Substitutions in a nanobody against a CSD domain-containing protein

The target is a CSD domain-containing protein, with this sequence: MEEINALIGPSLGKSPTKQPKAKRKPGVVISFDANKGYGFIKGHGRSIFFHINECDEMDTVNIPVGERVSYEVGKDSSGKRCAVNVKSEAKR

The starting nanobody, numbered sequentially and not by an antibody scheme, is: EVQLVESGGGLVQPGGSLRLSCAASGFEFDDHDIIGWVRRAPGKGEELVARIFIYFDETSYADSVKGRFTISADISKNTAYLQMNSLRVEDTAVYYCARGDFYRALSPNSFKYWGQGTLVTVSS

A model of the two together, with the target as the first chain:
């Protein structure tokens, strides 16, 4: 079987090329439904939905309104905008 | 400076249709918003006729209007709508657009921001 290519030259060096990456954003929890396990976070723009399955390193039994958090913007399985990797910024 | 401005009211014959619009200014509708249409007829209390929870695209209607009225929202136009079909004399009322906090606006008392209202008169 013929080889499909020669090795492409030096692999992409990452040091001089910096692409924008998903940044963590600060926000404040503005609503939380403990029975359904979701709520909304307000940052510098439109509010964003979050589910407790996306919370990390925080207590999700009862998330108070006003809790300071950080998150990344992602999409759910239907393509709707949601918060992912949500963490409390009030950690001890 | 949060404002909701309704339009589209007027006089219409029974069986007719109207489309009400609710434009928001001073804020933008977003996914956590619940938008409702509340009506008040003379001598009556307030009735929540329709609501929409934007994130879930979840709608609900009063039994009195179910099957005849349709609520919708267009976030890109910062506007909510109420399509009213098969209008009846008892639909005569002032219709208010209202915005609720977060979720589960189940009654008129749950809404914090209100428009000025638009009059709908259904008469022969």
């Amino acid at each position: 079987m013929e080889e499909i290519n020669a090795l492409i030259g030096p692999s992409l060096g990452k040091s001089p090329t910096k692409q924008p990456k998903a940044k963590r954003k600060p926000g404040v929890v503005i609503s939380f439904d403990a029975n359904k396990g979701y709520g909304f976070i307000k940052g510098h723009g439109r509010s964003i939905f979050f589910h407790i399955n996306e919370c990390d390193e925080m207590d999700t039994v009862n998330i108070p309104v006003g809790e300071r958090v950080s998150y990344e913007v992602g999409k759910d399985s239907s393509g709707k905008r949601c918060a992912v990797n949500v963490k409390s910024e009030a950690k001890r | 400076e949060v404002q909701l401005v309704e339009s589209g009211g007027g006089l219409v014959q029974p069986g007719g249709s109207l489309r009400l619009s609710c434009a928001a200014s001073g804020f933008e509708f977003d996914d956590h918003d619940i938008i409702g249409w509340v009506r008040r007829a003379p001598g009556k209390g307030e009735e929540l006729v329709a609501r929409i929870f934007i994130y879930f695209d979840e709608t609900s209607y009063a039994d009195s209007v179910k099957g005849r009225f349709t609520i919708s929202a267009d976030i890109s136009k910062n506007t909510a709508y109420l399509q009213m079909n098969s209008l009846r004399v008892e639909d005569t009322a002032v219709y208010y657009c209202a915005r609720g906090d977060f979720y589960r606006a189940l009654s008129p008392n749950s809404f914090k921001y209100w428009g000025q209202g638009t009059l709908v008169t259904v008469s022969s």

All structures and effects on binding described here are computed, and none is measured.

The first mutant carries D30→W in CDR1. The nanobody's D30 rests against target R46 and S47 and hydrogen bonds to both the backbone and side chain of S47. The mutant is far inferior by the score, so the starting design remains the incumbent, the best design so far. No reliable binding pose emerges. Tryptophan probably cannot fit here or accept hydrogen bonds as a carboxylate does.

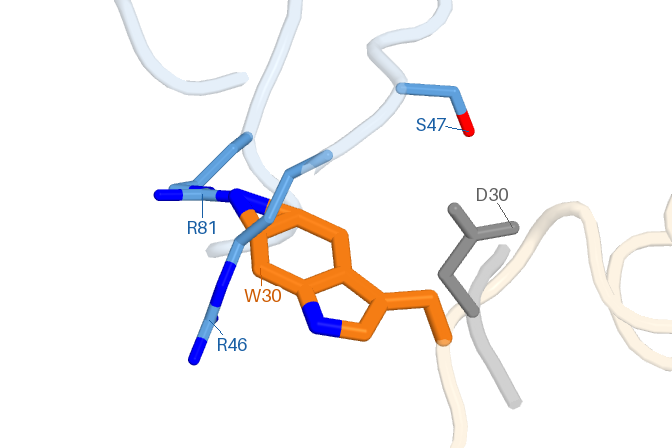
D30→W near target R46, S47 and R81, with the old side chain gray, the new one orange and target residues blue. Throughout, dashed lines are the polar contacts of just the one model drawn; the discussion ignores those that don't recur across predictions.

In CDR2, F53→I and Y55→L are made together. F53 touches target F40, while Y55 lies against target F40, F49 and K80 and forms a backbone hydrogen bond to K80. The pair is predicted to be very damaging, and the complex cannot be modelled with confidence. Branched aliphatic side chains may cover the target's aromatic surface less well than rings, though neither substitution can be blamed alone.

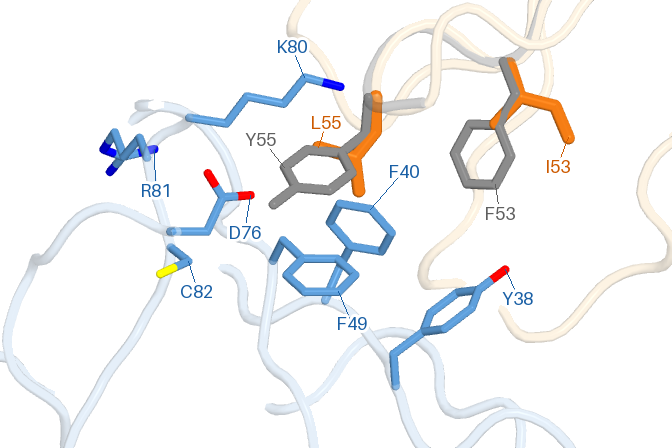
F53→I and Y55→L laid onto the earlier design's pose, with target residues including Y38, F40, F49 and K80.

H32→L replaces a CDR1 histidine that touches target I30 and F40 and hydrogen bonds to target S47. The substitution is predicted to be tolerated, with essentially no change, and the incumbent stays. Leucine keeps only the F40 contact, which suggests that the histidine's other interactions are dispensable in this design.

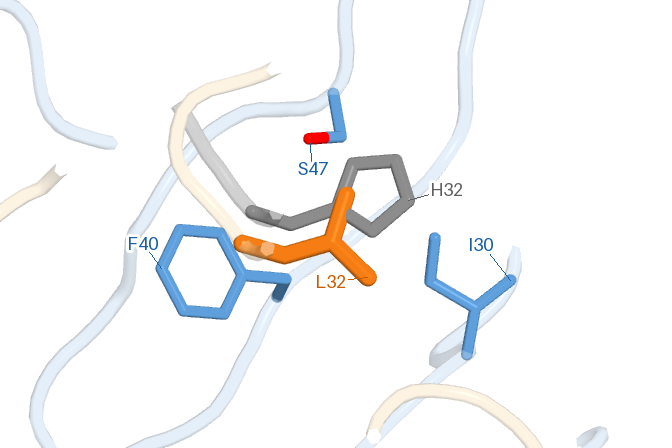
H32→L beside target I30, F40 and S47.

The next mutant combines Y103→M and N109→G in CDR3. Y103 touches target D33, and N109 has no persistent contact. This mutant is expected to be a stronger binder and becomes the incumbent. M103 reaches target F32 as well as D33, and the nanobody's F102 gains contact with target F40. A flexible methionine may settle more easily on this strand, or the glycine may let the loop adjust.

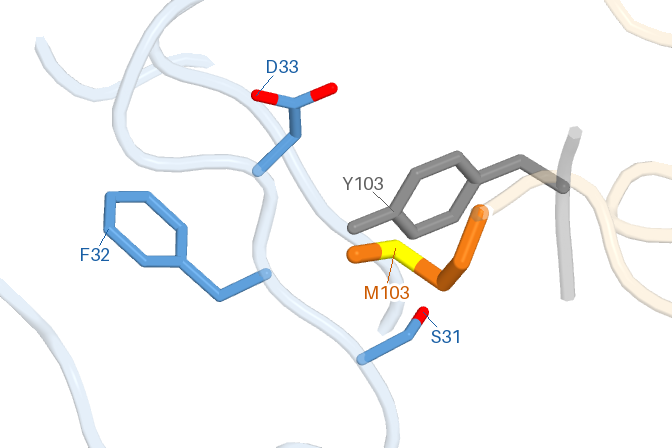
Y103→M beside target S31, F32 and D33.

F102→D puts an acid in place of a CDR3 ring that sits against target S31, D33, Y38 and F40. It is expected to reduce affinity greatly and is dropped. The pose becomes uncertain. With position 102 lying on the target, aspartate would plausibly lose aromatic packing and bring a negative charge close to target D33.

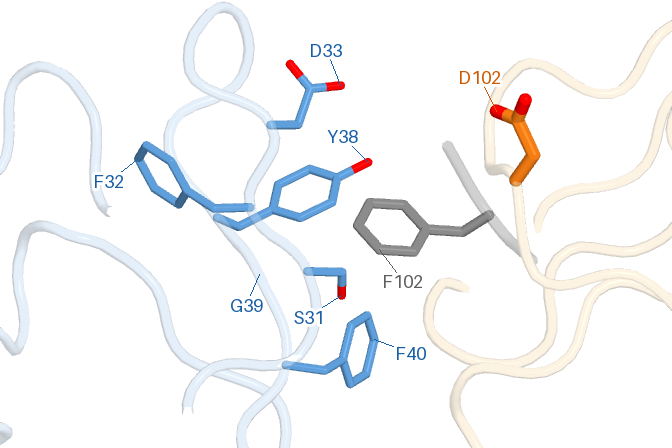
F102→D laid onto the earlier design's pose, with target residues including S31, D33, Y38 and F40.

Y55→M alters the CDR2 tyrosine, which in the incumbent touches target F40, F49 and K80 and hydrogen bonds to target D76. By the score the mutant is far inferior, so Y55 stays. No dependable pose is found. Methionine is hydrophobic but has neither a flat ring nor a hydroxyl, and this site probably uses one or both.

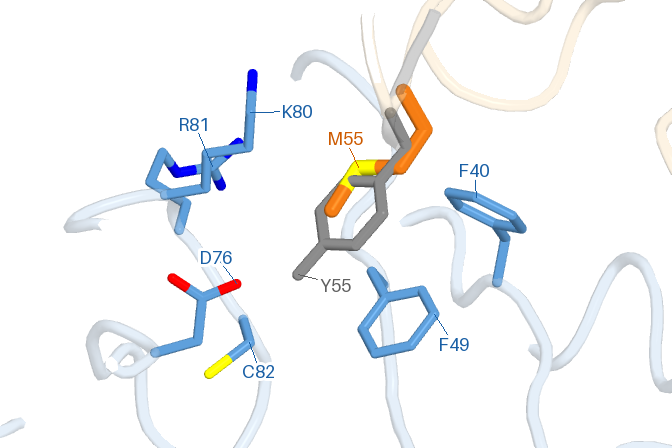
Y55→M among target residues including F40, F49, D76 and K80.

E28→I in CDR1 is paired with M103→F. E28 forms a salt bridge with target R46, and M103 touches target F32 and D33. A weaker binder is expected, and the incumbent stands. I28 makes no lasting contact, although the nanobody's D30 picks up a salt bridge to R46. F103 keeps target D33 and trades F32 for Y38. The cost could come from either the lost charge or the stiffer side chain at 103.

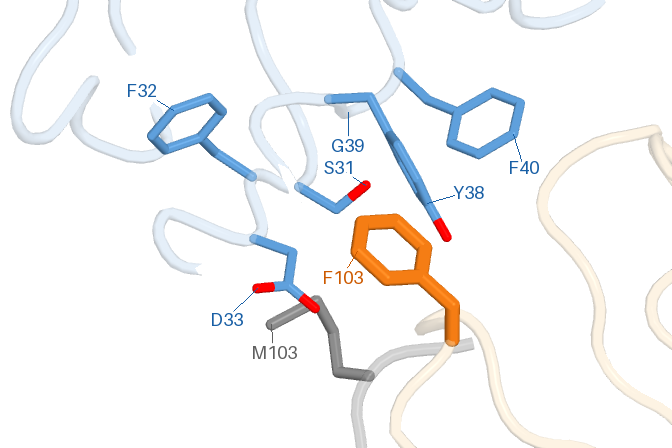
M103→F with target residues including F32, D33 and Y38.

Another mutant joins M103→F to D30→E. M103 again starts against target F32 and D33, while D30 touches target R46 and hydrogen bonds to S47. The result is about level by the score and is not carried forward. E30 preserves the S47 hydrogen bonds and adds a salt bridge to target K42, presumably through its longer reach, whereas F103 touches only target S31. A gain at one position may be offsetting a loss at the other.

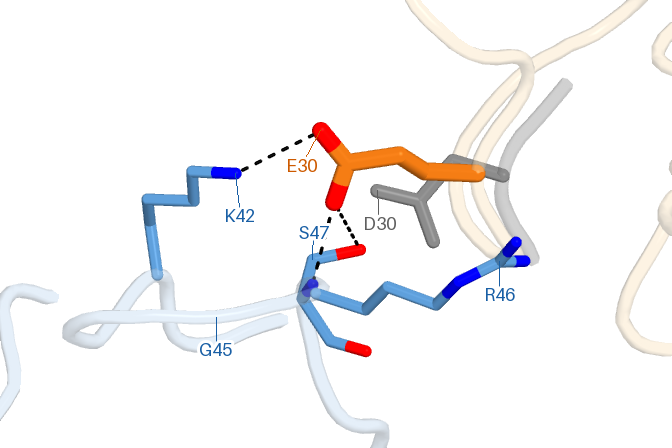
D30→E beside target K42, G45, R46 and S47.

D30→T, D31→G, Y55→H and F102→V span all three CDRs. On the target, D30 engages R46 and S47, D31 grazes F40, Y55 meets F40, F49, D76 and K80, and F102 covers S31, D33, Y38 and F40. The combination is predicted to be severely damaging and is discarded. The nanobody can no longer be placed reliably. Losing two acids and shrinking two aromatic residues probably disturbs several parts of the interface at once.

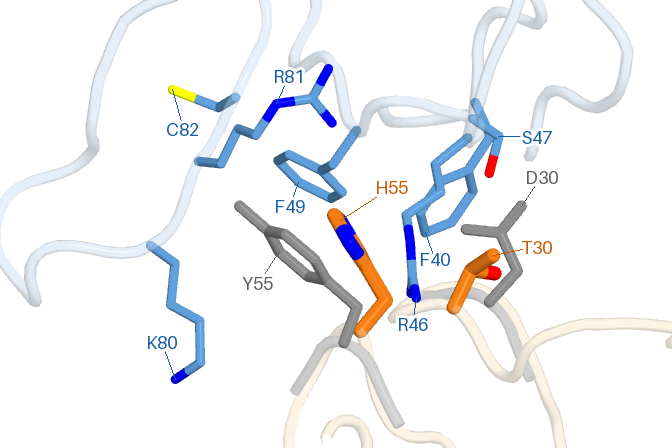
Y55→H and D30→T laid onto the earlier design's pose, with target residues including F40, R46, S47, F49 and K80.

F56→Y adds a hydroxyl to a CDR2 ring that lies against target Y38 and F49. The mutant is expected to be a much weaker binder, and F56 is retained. With no trustworthy pose the cause is uncertain, but the hydroxyl may be crowded or buried without a partner. Even a conservative substitution can be costly in an aromatic cluster.

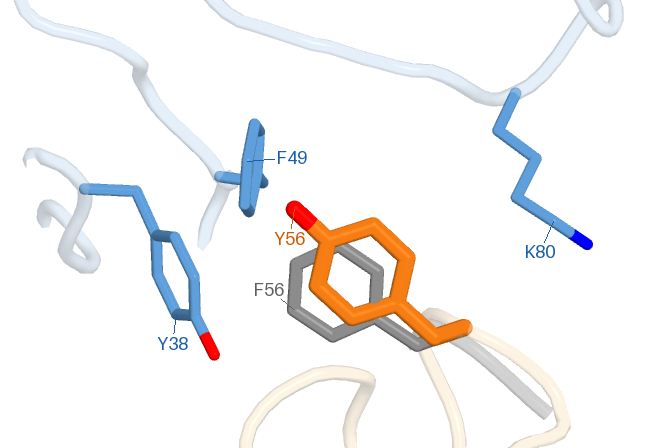
F56→Y beside target Y38, F49 and K80.

D31→P in CDR1 comes with L106→T in CDR3. D31 only brushes target F40, and L106 has no regular contact. Together they are expected to enhance affinity, and both enter the incumbent. P31 rests on target F40 and R46, and the nanobody's I75 gains a backbone hydrogen bond to R46, while T106 makes no stable contact. Proline may offer a nonpolar surface and stiffen CDR1, though its effect is not separated from that of T106.

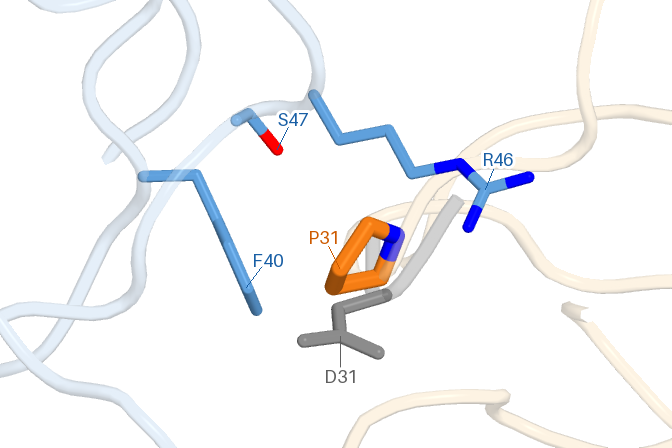
D31→P beside target F40, R46 and S47.

On this background, E58→S in CDR2 accompanies M103→F. E58 has no consistent contact, and M103 touches target F32 and D33. The mutant is inferior by the score and is set aside. S58 makes no lasting contact either, while F103 spreads over target S31, F32, D33, Y38 and F40. The nanobody's F29, however, loses a backbone hydrogen bond to target R46, so broader packing in CDR3 may come at the expense of CDR1.

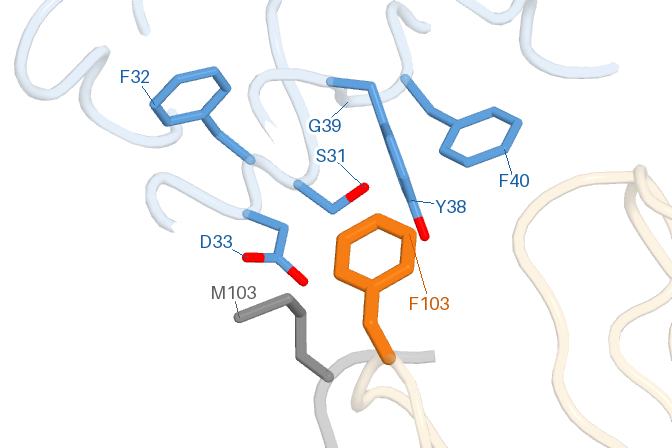
M103→F with target residues including S31, F32, D33, Y38 and F40.

E28→I and M103→F are now combined in the design containing P31. Here E28 both packs against target R46 and forms a salt bridge with it, and M103 touches target F32 and D33. The pair is expected to reduce affinity sharply, leaving the incumbent in place. I28 touches R46 without the salt bridge, F103 contacts only target S31, and the nanobody's F53 loses target Y38. The lost charge pairing and altered packing may both contribute.

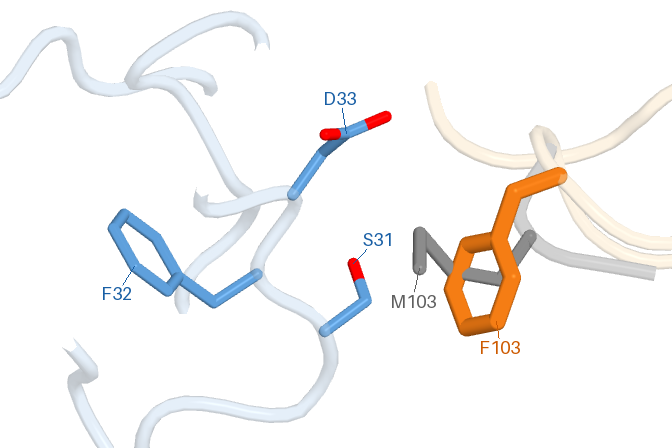
M103→F beside target S31, F32 and D33.

The next mutant carries E28→I, D30→E and D33→Q in CDR1, with G100→A in CDR3. E28 pairs with target R46, and D30 touches R46 and hydrogen bonds to target S47. The nanobody's own D33 and G100 have no persistent contacts. The set is predicted to be advantageous and becomes the incumbent.

I28 still touches target R46, while E30 forms a salt bridge with target K42 and keeps the hydrogen bond to the S47 backbone. The nanobody's P31 and H32 both gain packing against S47, and H32 adds a backbone hydrogen bond to it. In exchange, target R46 loses its contacts with F29 and P31, and target Y38 its contact with F53. Q33 and A100 make no steady contacts. The new interactions around K42 and S47 may outweigh the losses, but no single substitution can take the credit.

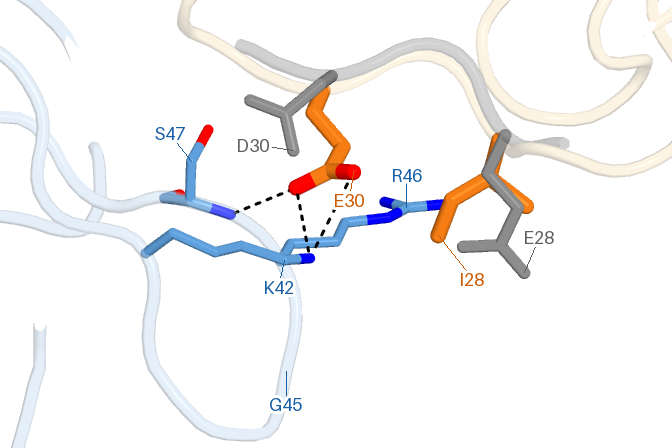
D30→E and E28→I beside target K42, G45, R46 and S47.

P31→D and F53→E are introduced along with P108→I and S110→D in CDR3. P31 touches target F40 and S47, F53 touches F40, and the CDR3 pair has no regular contact. This mutant is expected to be a weaker binder and is not kept. D31 retains only F40, and E53, I108 and D110 make no stable contacts. A likely reason is that carboxylates are poor replacements for nonpolar side chains around the ring of target F40.

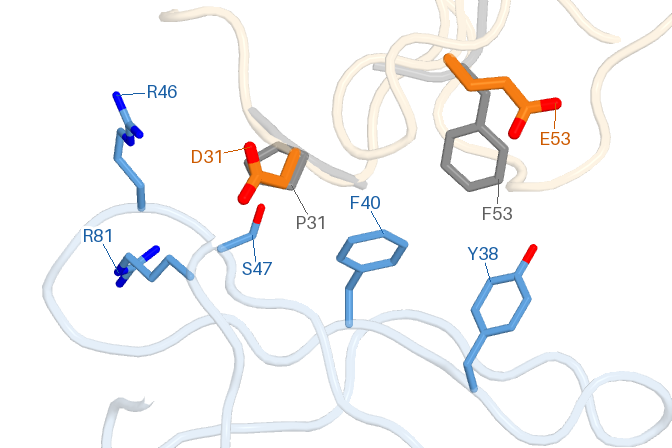
P31→D and F53→E with target residues including Y38, F40, R46 and S47.

F102→D is made alone in the current incumbent, where F102 has no persistent contact with the target. The mutant is superior by the score and takes over as incumbent. D102 has no lasting contact either, and the nanobody's R104 loses a salt bridge to target D33, so the contacts do not explain the gain. The contrast with the earlier F102→D mutant probably reflects its setting: the ring then lay against the target, whereas now there is no such packing to lose.

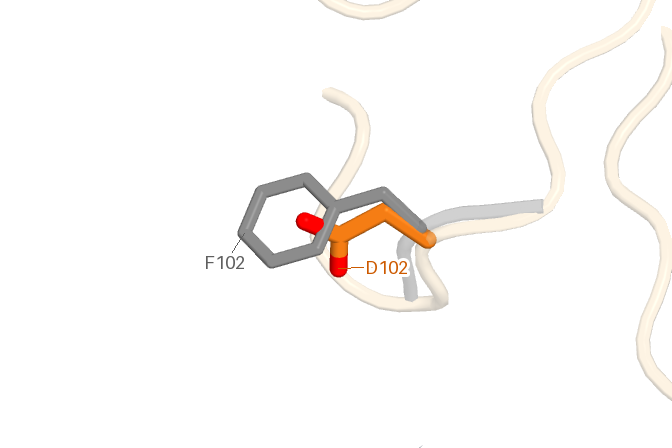
F102→D, with no target residue close enough to be drawn.

This mutant is the best design overall, far superior by the score to the starting nanobody and with a confidently predicted interface. It carries E28→I, D30→E, D31→P, D33→Q, G100→A, F102→D, Y103→M, L106→T and N109→G.

Its sequence is: EVQLVESGGGLVQPGGSLRLSCAASGFIFEPHQIIGWVRRAPGKGEELVARIFIYFDETSYADSVKGRFTISADISKNTAYLQMNSLRVEDTAVYYCARADDMRATSPGSFKYWGQGTLVTVSS

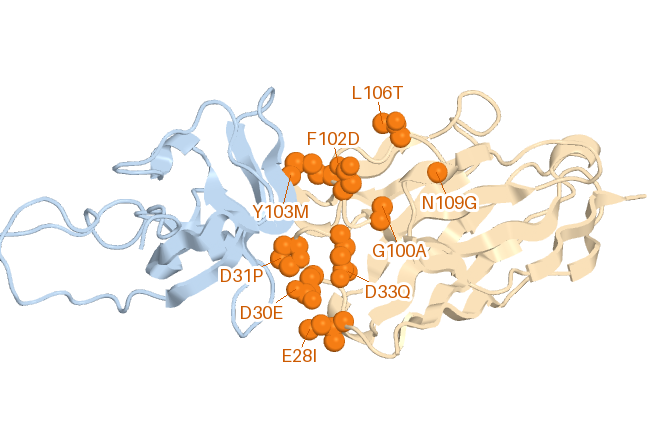
The whole final complex, with the target pale blue, the nanobody pale orange and side chains that differ from the start as orange spheres.

The predictions favor a binder that covers the target's aromatic patch of Y38, F40 and F49 with nonpolar side chains. In CDR2 that means F53, F56 and Y55, the last of which also hydrogen bonds to target D76 and K80. In CDR3 they favor a flexible methionine at 103, which in the final design lies across target residues 31 to 33 and 38 to 40. In CDR1 they favor an acid at 30 to hydrogen bond with target S47, with glutamate also reaching target K42, and a design with proline at 31 against target F40. Position 32 tolerates leucine where tested, and position 28 can meet target R46 with glutamate or, alongside suitable substitutions, isoleucine.

The predictions argue against tryptophan at 30, replacing Y55 and adding a hydroxyl at 56. Mutants that remove the ring at 53 or put phenylalanine at 103 never improve on the incumbent, although those substitutions always come with others. Aspartate at 102 is disfavored while that position packs against the target, and favored in the design where it no longer does.